Interviewer: How does a binder grip a surface where oily side chains sit among positive charges and exposed loop backbone? That is the problem at this site on a hydrogenase maturation protease from Chloroflexota.

The target sequence is: MTPPLLVCGLGQRLRGDDAVGLEAVARWVQAHPHLANHPQVRVLILESPGLTLLGPLGEARAALLVDAVRSGAPPGTLHHLTPEQAQAFAAGHASAHGWGLAETLLLAQKVGHPLPEEIHILGIEIQRLDPGETLLSPSVAKALPQVDAAITQWLSARLPPPTSPARQHGVYRKSQRNRK

The starting minibinder is: MRRREYIVLEVAFYDENGKLYAVMEVNIDEDEDFDLETQVRKILRAAERELGRPLTKLDAKVEDDIIELEVRDDDGNRYTAYAFPDVVFREEEE

This is the structural model for those sequences.
Amino acid sequence: MTPPLLVCGLGQRLRGDDAVGLEAVARWVQAHPHLANHPQVRVLILESPGLTLLGPLGEARAALLVDAVRSGAPPGTLHHLTPEQAQAFAAGHASAHGWGLAETLLLAQKVGHPLPEEIHILGIEIQRLDPGETLLSPSVAKALPQVDAAITQWLSARLPPPTSPARQHGVYRKSQRNRK
Amino acid sequence: MRRREYIVLEVAFYDENGKLYAVMEVNIDEDEDFDLETQVRKILRAAERELGRPLTKLDAKVEDDIIELEVRDDDGNRYTAYAFPDVVFREEEE
């Protein structure tokens, strides 16, 4: 069995914009059920997973991790980060998550835990982290369509292309087979 | 619904072959000392519960803000726990 492509939304639902990774992936699943249910794709939405991300990462061939970031860029900005770049982000800015995604990946490397061949982090710049707030800020919510497109593009680039006009070949070939 | 911050130890527990055996969260009570000895003791107890066997501490150290705890079971098999403190947010019933 081929290891899957992992798409994982990360965050915290009761802390304002810290839910954006969770919400983005949840909305993407509803908009693209054929991709979300693709046999080579595994989708996870993990609220404050801590080290539980280690298991799914060890089973994947590539991973797209969707999470909130704070870097001083305008809210709603999309960042395409490697694990190394994400660690630099964490080092430069205090994270409300404490030991978050960057630290989990660093631990995995330190102990030799299996990791996928590539890990892409899609960081969504946030505006606010108000405790108890459940709604995304307007500027962050406006970014969700671009996040949806980025997830779709990431998967499409790594999945096999659709069979070229196999429908025409299938119909032609199947009709001749059935005439026996 | 009320959200609270909790301080936990996030623990990755590996078996003697280097395979991930379990991931654990270990709570640190508000009134407990948050020192290495207390953290190591709580990690050891959690690992014993997870494995279902008594464990003996072989070594404990902190490297890069990660607690590394080596232990041995009563058959001589070795295990390693890697742990760090974390803040988690949880809903409570009112």

Designer: The binder lays a beta sheet across the target's hydrophobic L51, L54, W99, L107 and V111, with the charged R15 and K110 nearby. Every structure here, and every verdict on whether binding rises, falls or holds, is computed rather than measured.

Interviewer: Does the binder mutation F84V weaken the interaction?

Designer: No, it is predicted to tighten. On strand 5, F84 touches the target's L51, W99 and L107, while valine keeps only L51. However, binder V87 now reaches target H97, and binder F89 reaches Q12. The smaller side chain may let the strand settle closer. This variant becomes the current lead.

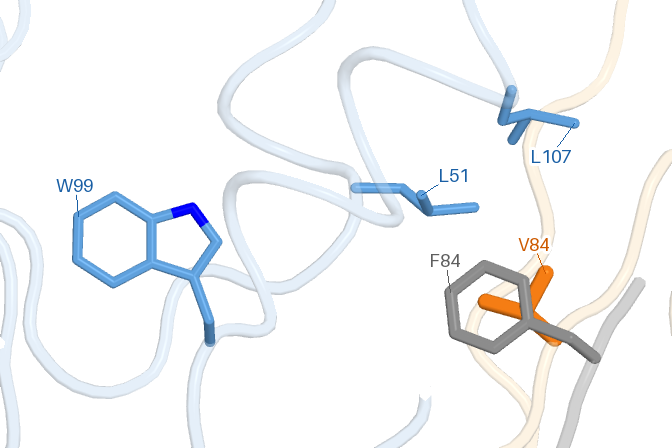
F84V beside target L51, W99 and L107, with the old side chain gray, the new one orange and target residues blue. In every panel, a dashed line is a polar contact in that particular model; the text counts only contacts that most of the models share.

Interviewer: Do A12R, D64M and V87S give better affinity than the current lead has?

Designer: No, far poorer predicted affinity, with no reliable placement on the target. In the lead, A12 on strand 1 grazes the target's L51 and L54, loop residue D64 pairs with K110, and V87 touches H97. Arginine may be too large and charged beside those leucines, but any of the three could be responsible.

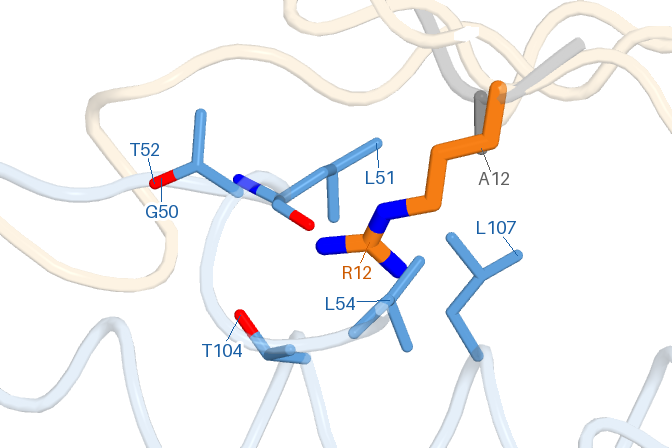
A12R laid onto the earlier design's pose, near target L51, L54 and L107.

Interviewer: Tell me what R3Y, L36F and I43A do to affinity.

Designer: They raise it, by prediction, and all three carry forward. On strand 1, tyrosine rests against target L14 as arginine does, but removes a positive charge near the target's R15, which may help. Helix positions 36 and 43 make no lasting target contact before or after, and binder Y14 loses V111. The contacts alone don't explain the gain.

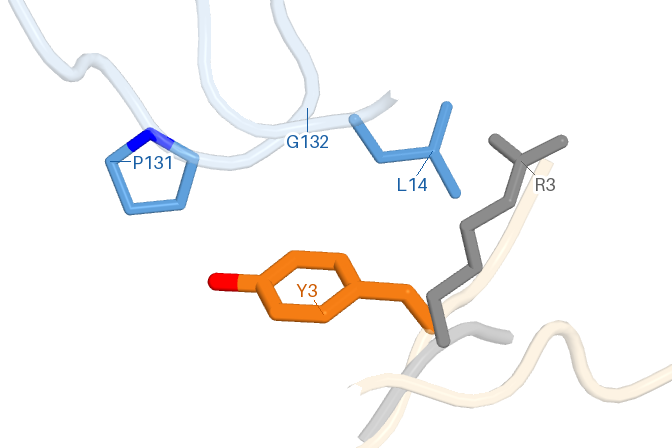
R3Y near target L14, P131 and G132.

Interviewer: Evaluate V23Q, V84Y and P85F against the current lead.

Designer: The variant probably underperforms it by a wide margin, and no dependable binding arrangement emerges. In the lead, V23 on strand 2 covers target L51 and T52, V84 meets L51 and W99, and P85 skims W99. A polar amide and two added rings plausibly disrupt that hydrophobic fit, though their effects can't be separated.

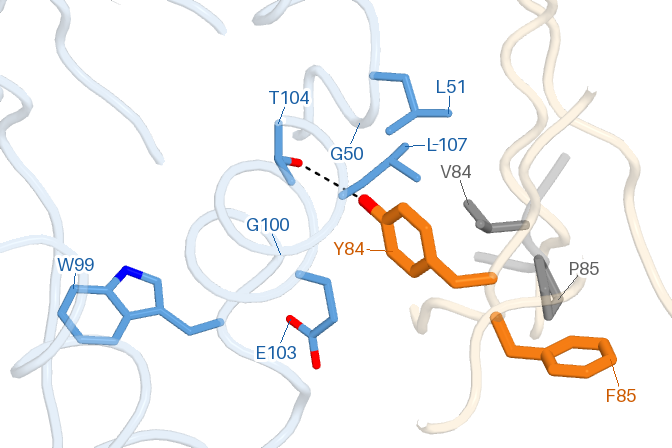
V84Y and P85F near target L51, W99 and L107.

Interviewer: Any binding benefit from Y14H, E63D and D86L?

Designer: None, they are a predicted liability. Y14 on strand 1 touches and hydrogen-bonds to target H113, whereas histidine makes no stable contact. On strand 5, leucine touches G50 and W99 but cannot supply D86's hydrogen bond to the W99 backbone. D63 on strand 3 preserves the K110 salt bridge. New contacts with Q12, L51 and L107 apparently don't compensate.

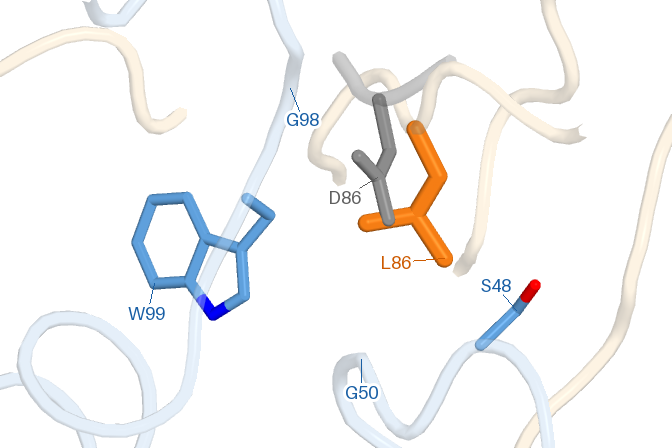
D86L near target S48, G50, G98 and W99.

Interviewer: If we swap in Y14H, E63Y and D64E, does the binder hold on any differently?

Designer: Yes, it loses much of its modelled hold. H14 again lets go of target H113. Y63 lies against K110 without the salt bridge, and E64 gives up D64's faint contact with that lysine. Losing H113 is a shared suspect with the previous variant, but it isn't isolated.

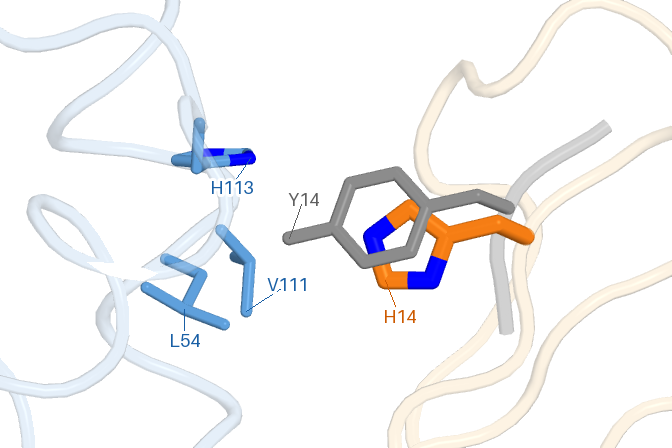
Y14H near target L54, V111 and H113.

Interviewer: Does L20Q weaken the interaction?

Designer: Yes, the predicted weakening is large. L20, in a binder loop, spans target L54 and H113. Glutamine retains H113 but loses L54. As a lone mutation, this shows that the position matters, probably because a branched hydrocarbon covers the target's leucine better than a polar amide can.

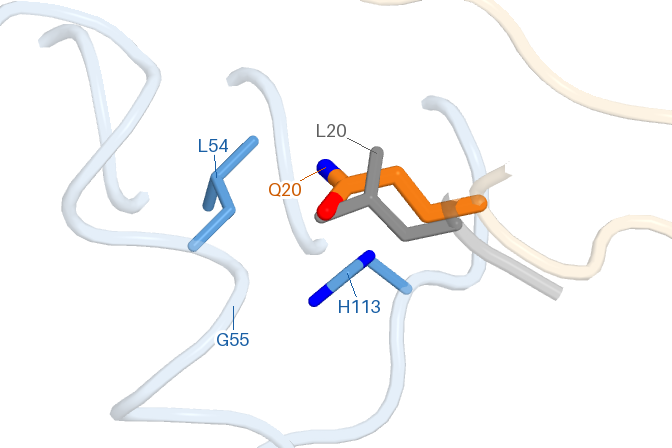
L20Q near target L54, G55 and H113.

Interviewer: Do Y14R, E63D and V88I give better affinity than the current lead has?

Designer: No, the computed affinity is far poorer. Locally, little is lost: R14 hydrogen-bonds to target H113 and touches V111, D63 pairs with K110, and I88 on strand 5 keeps S48. But binder V23 leaves L51 and T52, and V84 leaves L51. Despite new contacts from binder A22, E68 and Y82, this suggests a less favorable seating of the sheet.

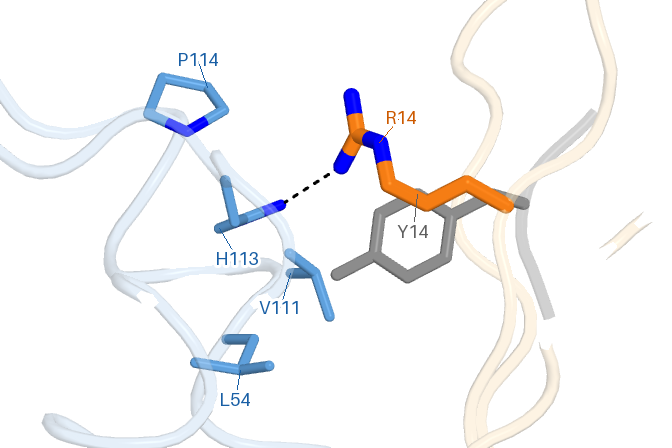
Y14R near target L54, V111, H113 and P114.

Interviewer: Tell me what V11I, T56S and F89V do to affinity.

Designer: They are predicted to raise it, making this the current lead. Position 11 still only brushes target L51, and 56 stays clear of the interface. On strand 5, F89 touches Q12, L14 and R15. Valine keeps L14, and its backbone hydrogen-bonds to Q12, as does V87's. Binder E5 gains a salt bridge to R15, and Y14 regains V111. Removing the ring may let the strand approach that target loop, though the credit is shared.

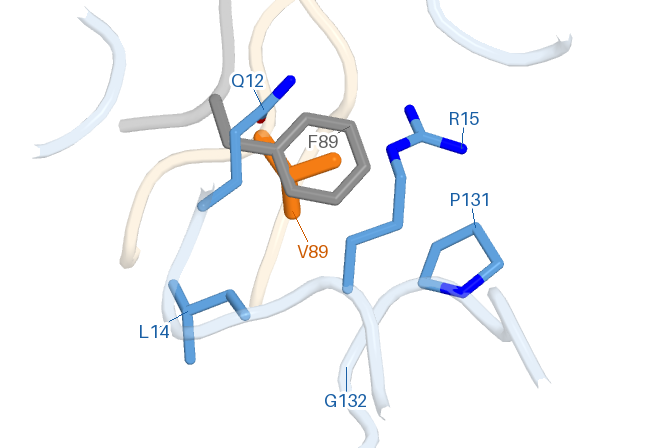
F89V near target Q12, L14, R15, P131 and G132.

Interviewer: Evaluate E10D, F13L and P85L against the current lead.

Designer: The variant probably outperforms it, so all three stay. On strand 1, D10 meets target G50 and L51 just as E10 does, and position 13 has no persistent target contact either way. L85 lightly touches G98 as well as W99, while binder I66 loses K110. Replacing proline might regularize strand 5, but the contacts offer no clear explanation.

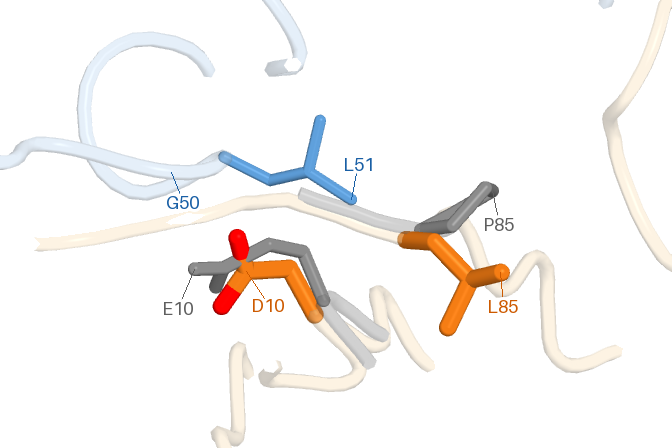
E10D and P85L, with target G50 and L51.

Interviewer: Any binding benefit from D10Y, L20Q and D86L?

Designer: None, they are a large predicted liability. Y10 extends its contacts to target P49 and T52 and hydrogen-bonds to the S48 backbone. Yet Q20 again loses L54, and L86 again loses the bond to W99. L20Q is damaging alone, so the tyrosine's own worth is unknown.

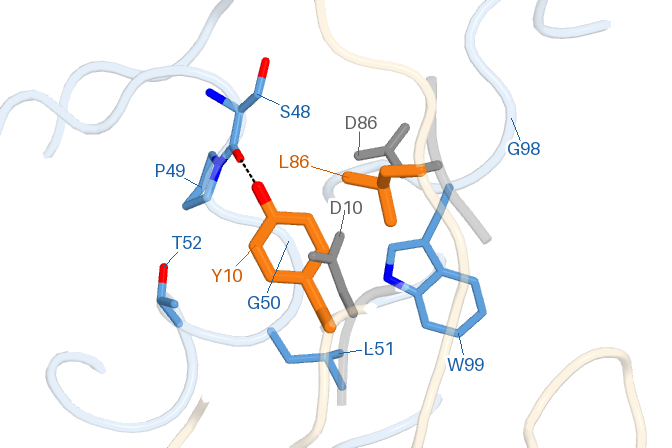
D10Y and D86L near target S48 to T52, G98 and W99.

Interviewer: If we swap in E5V, L20V and V23I, does the binder hold on any differently?

Designer: Yes, its predicted hold is much weaker. V5 on strand 1 forfeits the salt bridge to target R15 and the contact with P131. V20 keeps H113 but misses L54, and I23 leaves L51 and T52, which binder A12 and A22 pick up. Shape seems to matter as well as hydrophobicity, although the lost charge could also contribute.

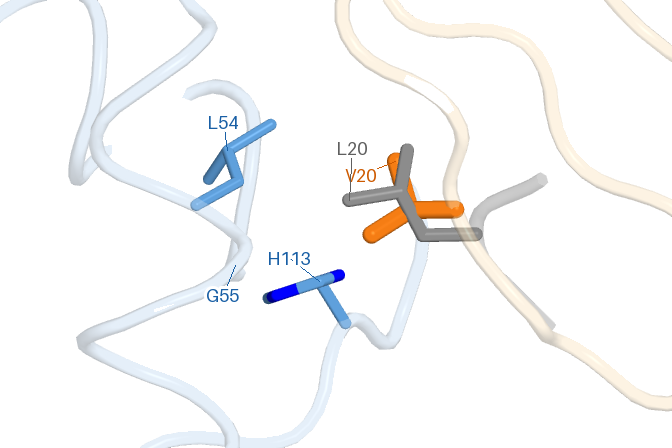
L20V near target L54, G55 and H113.

Interviewer: Does V88N weaken the interaction?

Designer: No, the modelled interaction is essentially unaffected. Valine rests on target S48, while asparagine only grazes S48 and Q12. That contact with a small polar residue seems to contribute little. The current lead keeps valine.

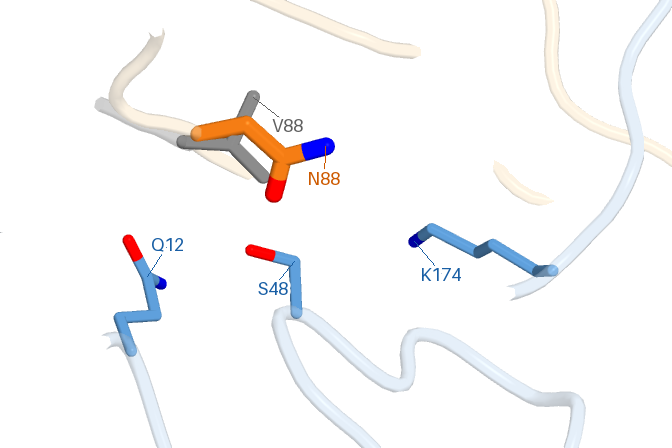
V88N near target Q12, S48 and K174.

Interviewer: Do Y3S, Y14N and D86H give better affinity than the current lead has?

Designer: No, the expected affinity is far poorer. Y3 now lies against target P131 and G132, which serine hardly reaches. N14 loses H113 and just skims V111. H86 stays beside G98 and W99 without the backbone hydrogen bond. New contacts with L14, R15 and L51 evidently don't make up the difference.

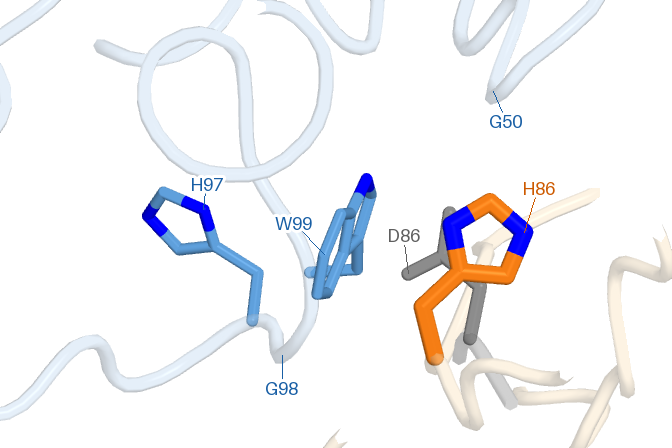
D86H near target G50, H97, G98 and W99.

Interviewer: Tell me what E5R, A12Q and D86E do to affinity.

Designer: They lower it sharply in the prediction, leaving no trustworthy bound structure. In the lead's arrangement, R5 would face target R15 with a like charge, Q12 would crowd L51 and L54, and E86 might overshoot the W99 backbone. Each is a plausible cause.

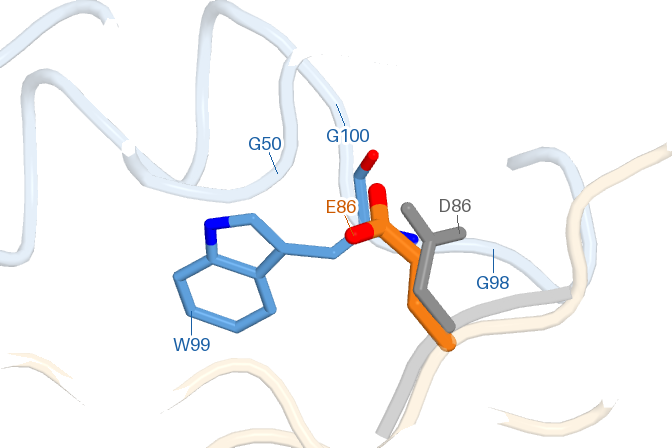
D86E laid onto the earlier design's pose, near target G50, G98, W99 and G100.

Interviewer: Evaluate E63R against the current lead.

Designer: It probably matches it. The salt bridge to target K110 gives way to two neighboring positive charges, with no apparent cost. Perhaps water screens them, or binder D64 suffices as a partner. E63 stays.

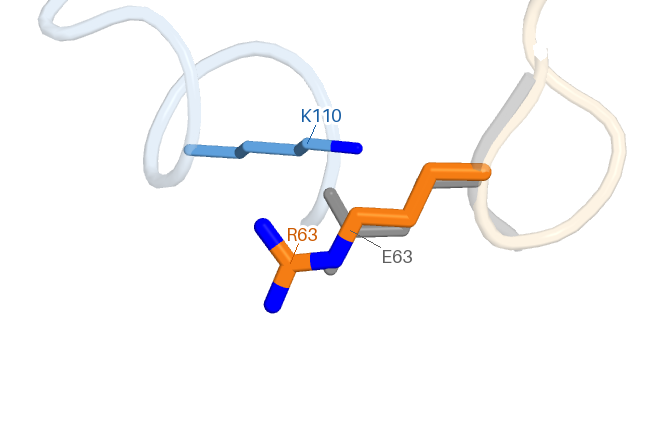
E63R beside target K110.

Interviewer: Which design is best overall?

Designer: The one carrying R3Y, E10D, V11I, F13L, L36F, I43A, T56S, F84V, P85L and F89V. Its predicted binding is far better than the starting design's, and its interface is modelled with confidence.

Its sequence is: MRYREYIVLDIALYDENGKLYAVMEVNIDEDEDFDFETQVRKALRAAERELGRPLSKLDAKVEDDIIELEVRDDDGNRYTAYAVLDVVVREEEE

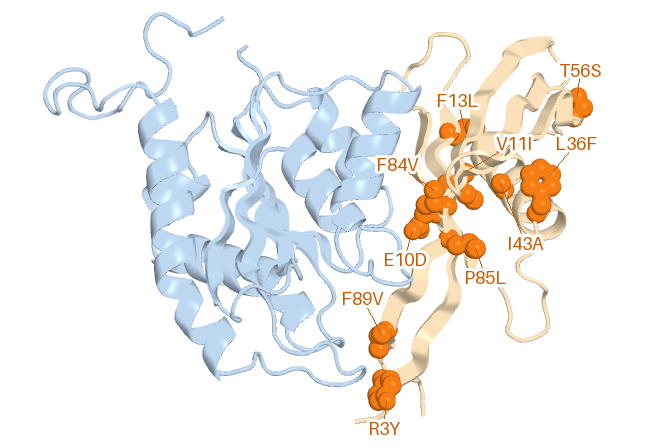
The final complex, with the target pale blue, the binder pale orange and side chains that differ from the start as orange spheres.

Interviewer: So what does this target want from a binder?

Designer: The predictions favor closely fitted hydrophobic cover. The clearest evidence is for binder L20 against target L54 and H113, and for valine over phenylalanine at 84, beside L51 and W99. Binder V23 also covers L51, while I66 and Y82 cover L107.

Around that patch, they favor binder Y14 bonding to target H113, a short acid at 86 meeting the W99 backbone, E5 opposite R15, and Y3 against P131. A compact V89 accompanies backbone hydrogen bonds to Q12. These preferences come from combined mutations, so they are less certain. Binder positions 63 and 88 tolerate changes in charge and polarity, respectively.

The predictions argue against a polar or shorter side chain at binder position 20 and, more tentatively, against enlarging A12, reshaping V23 or returning a ring to 84. They also discourage gaining new contacts at the cost of the fit around the target's L51 and L54.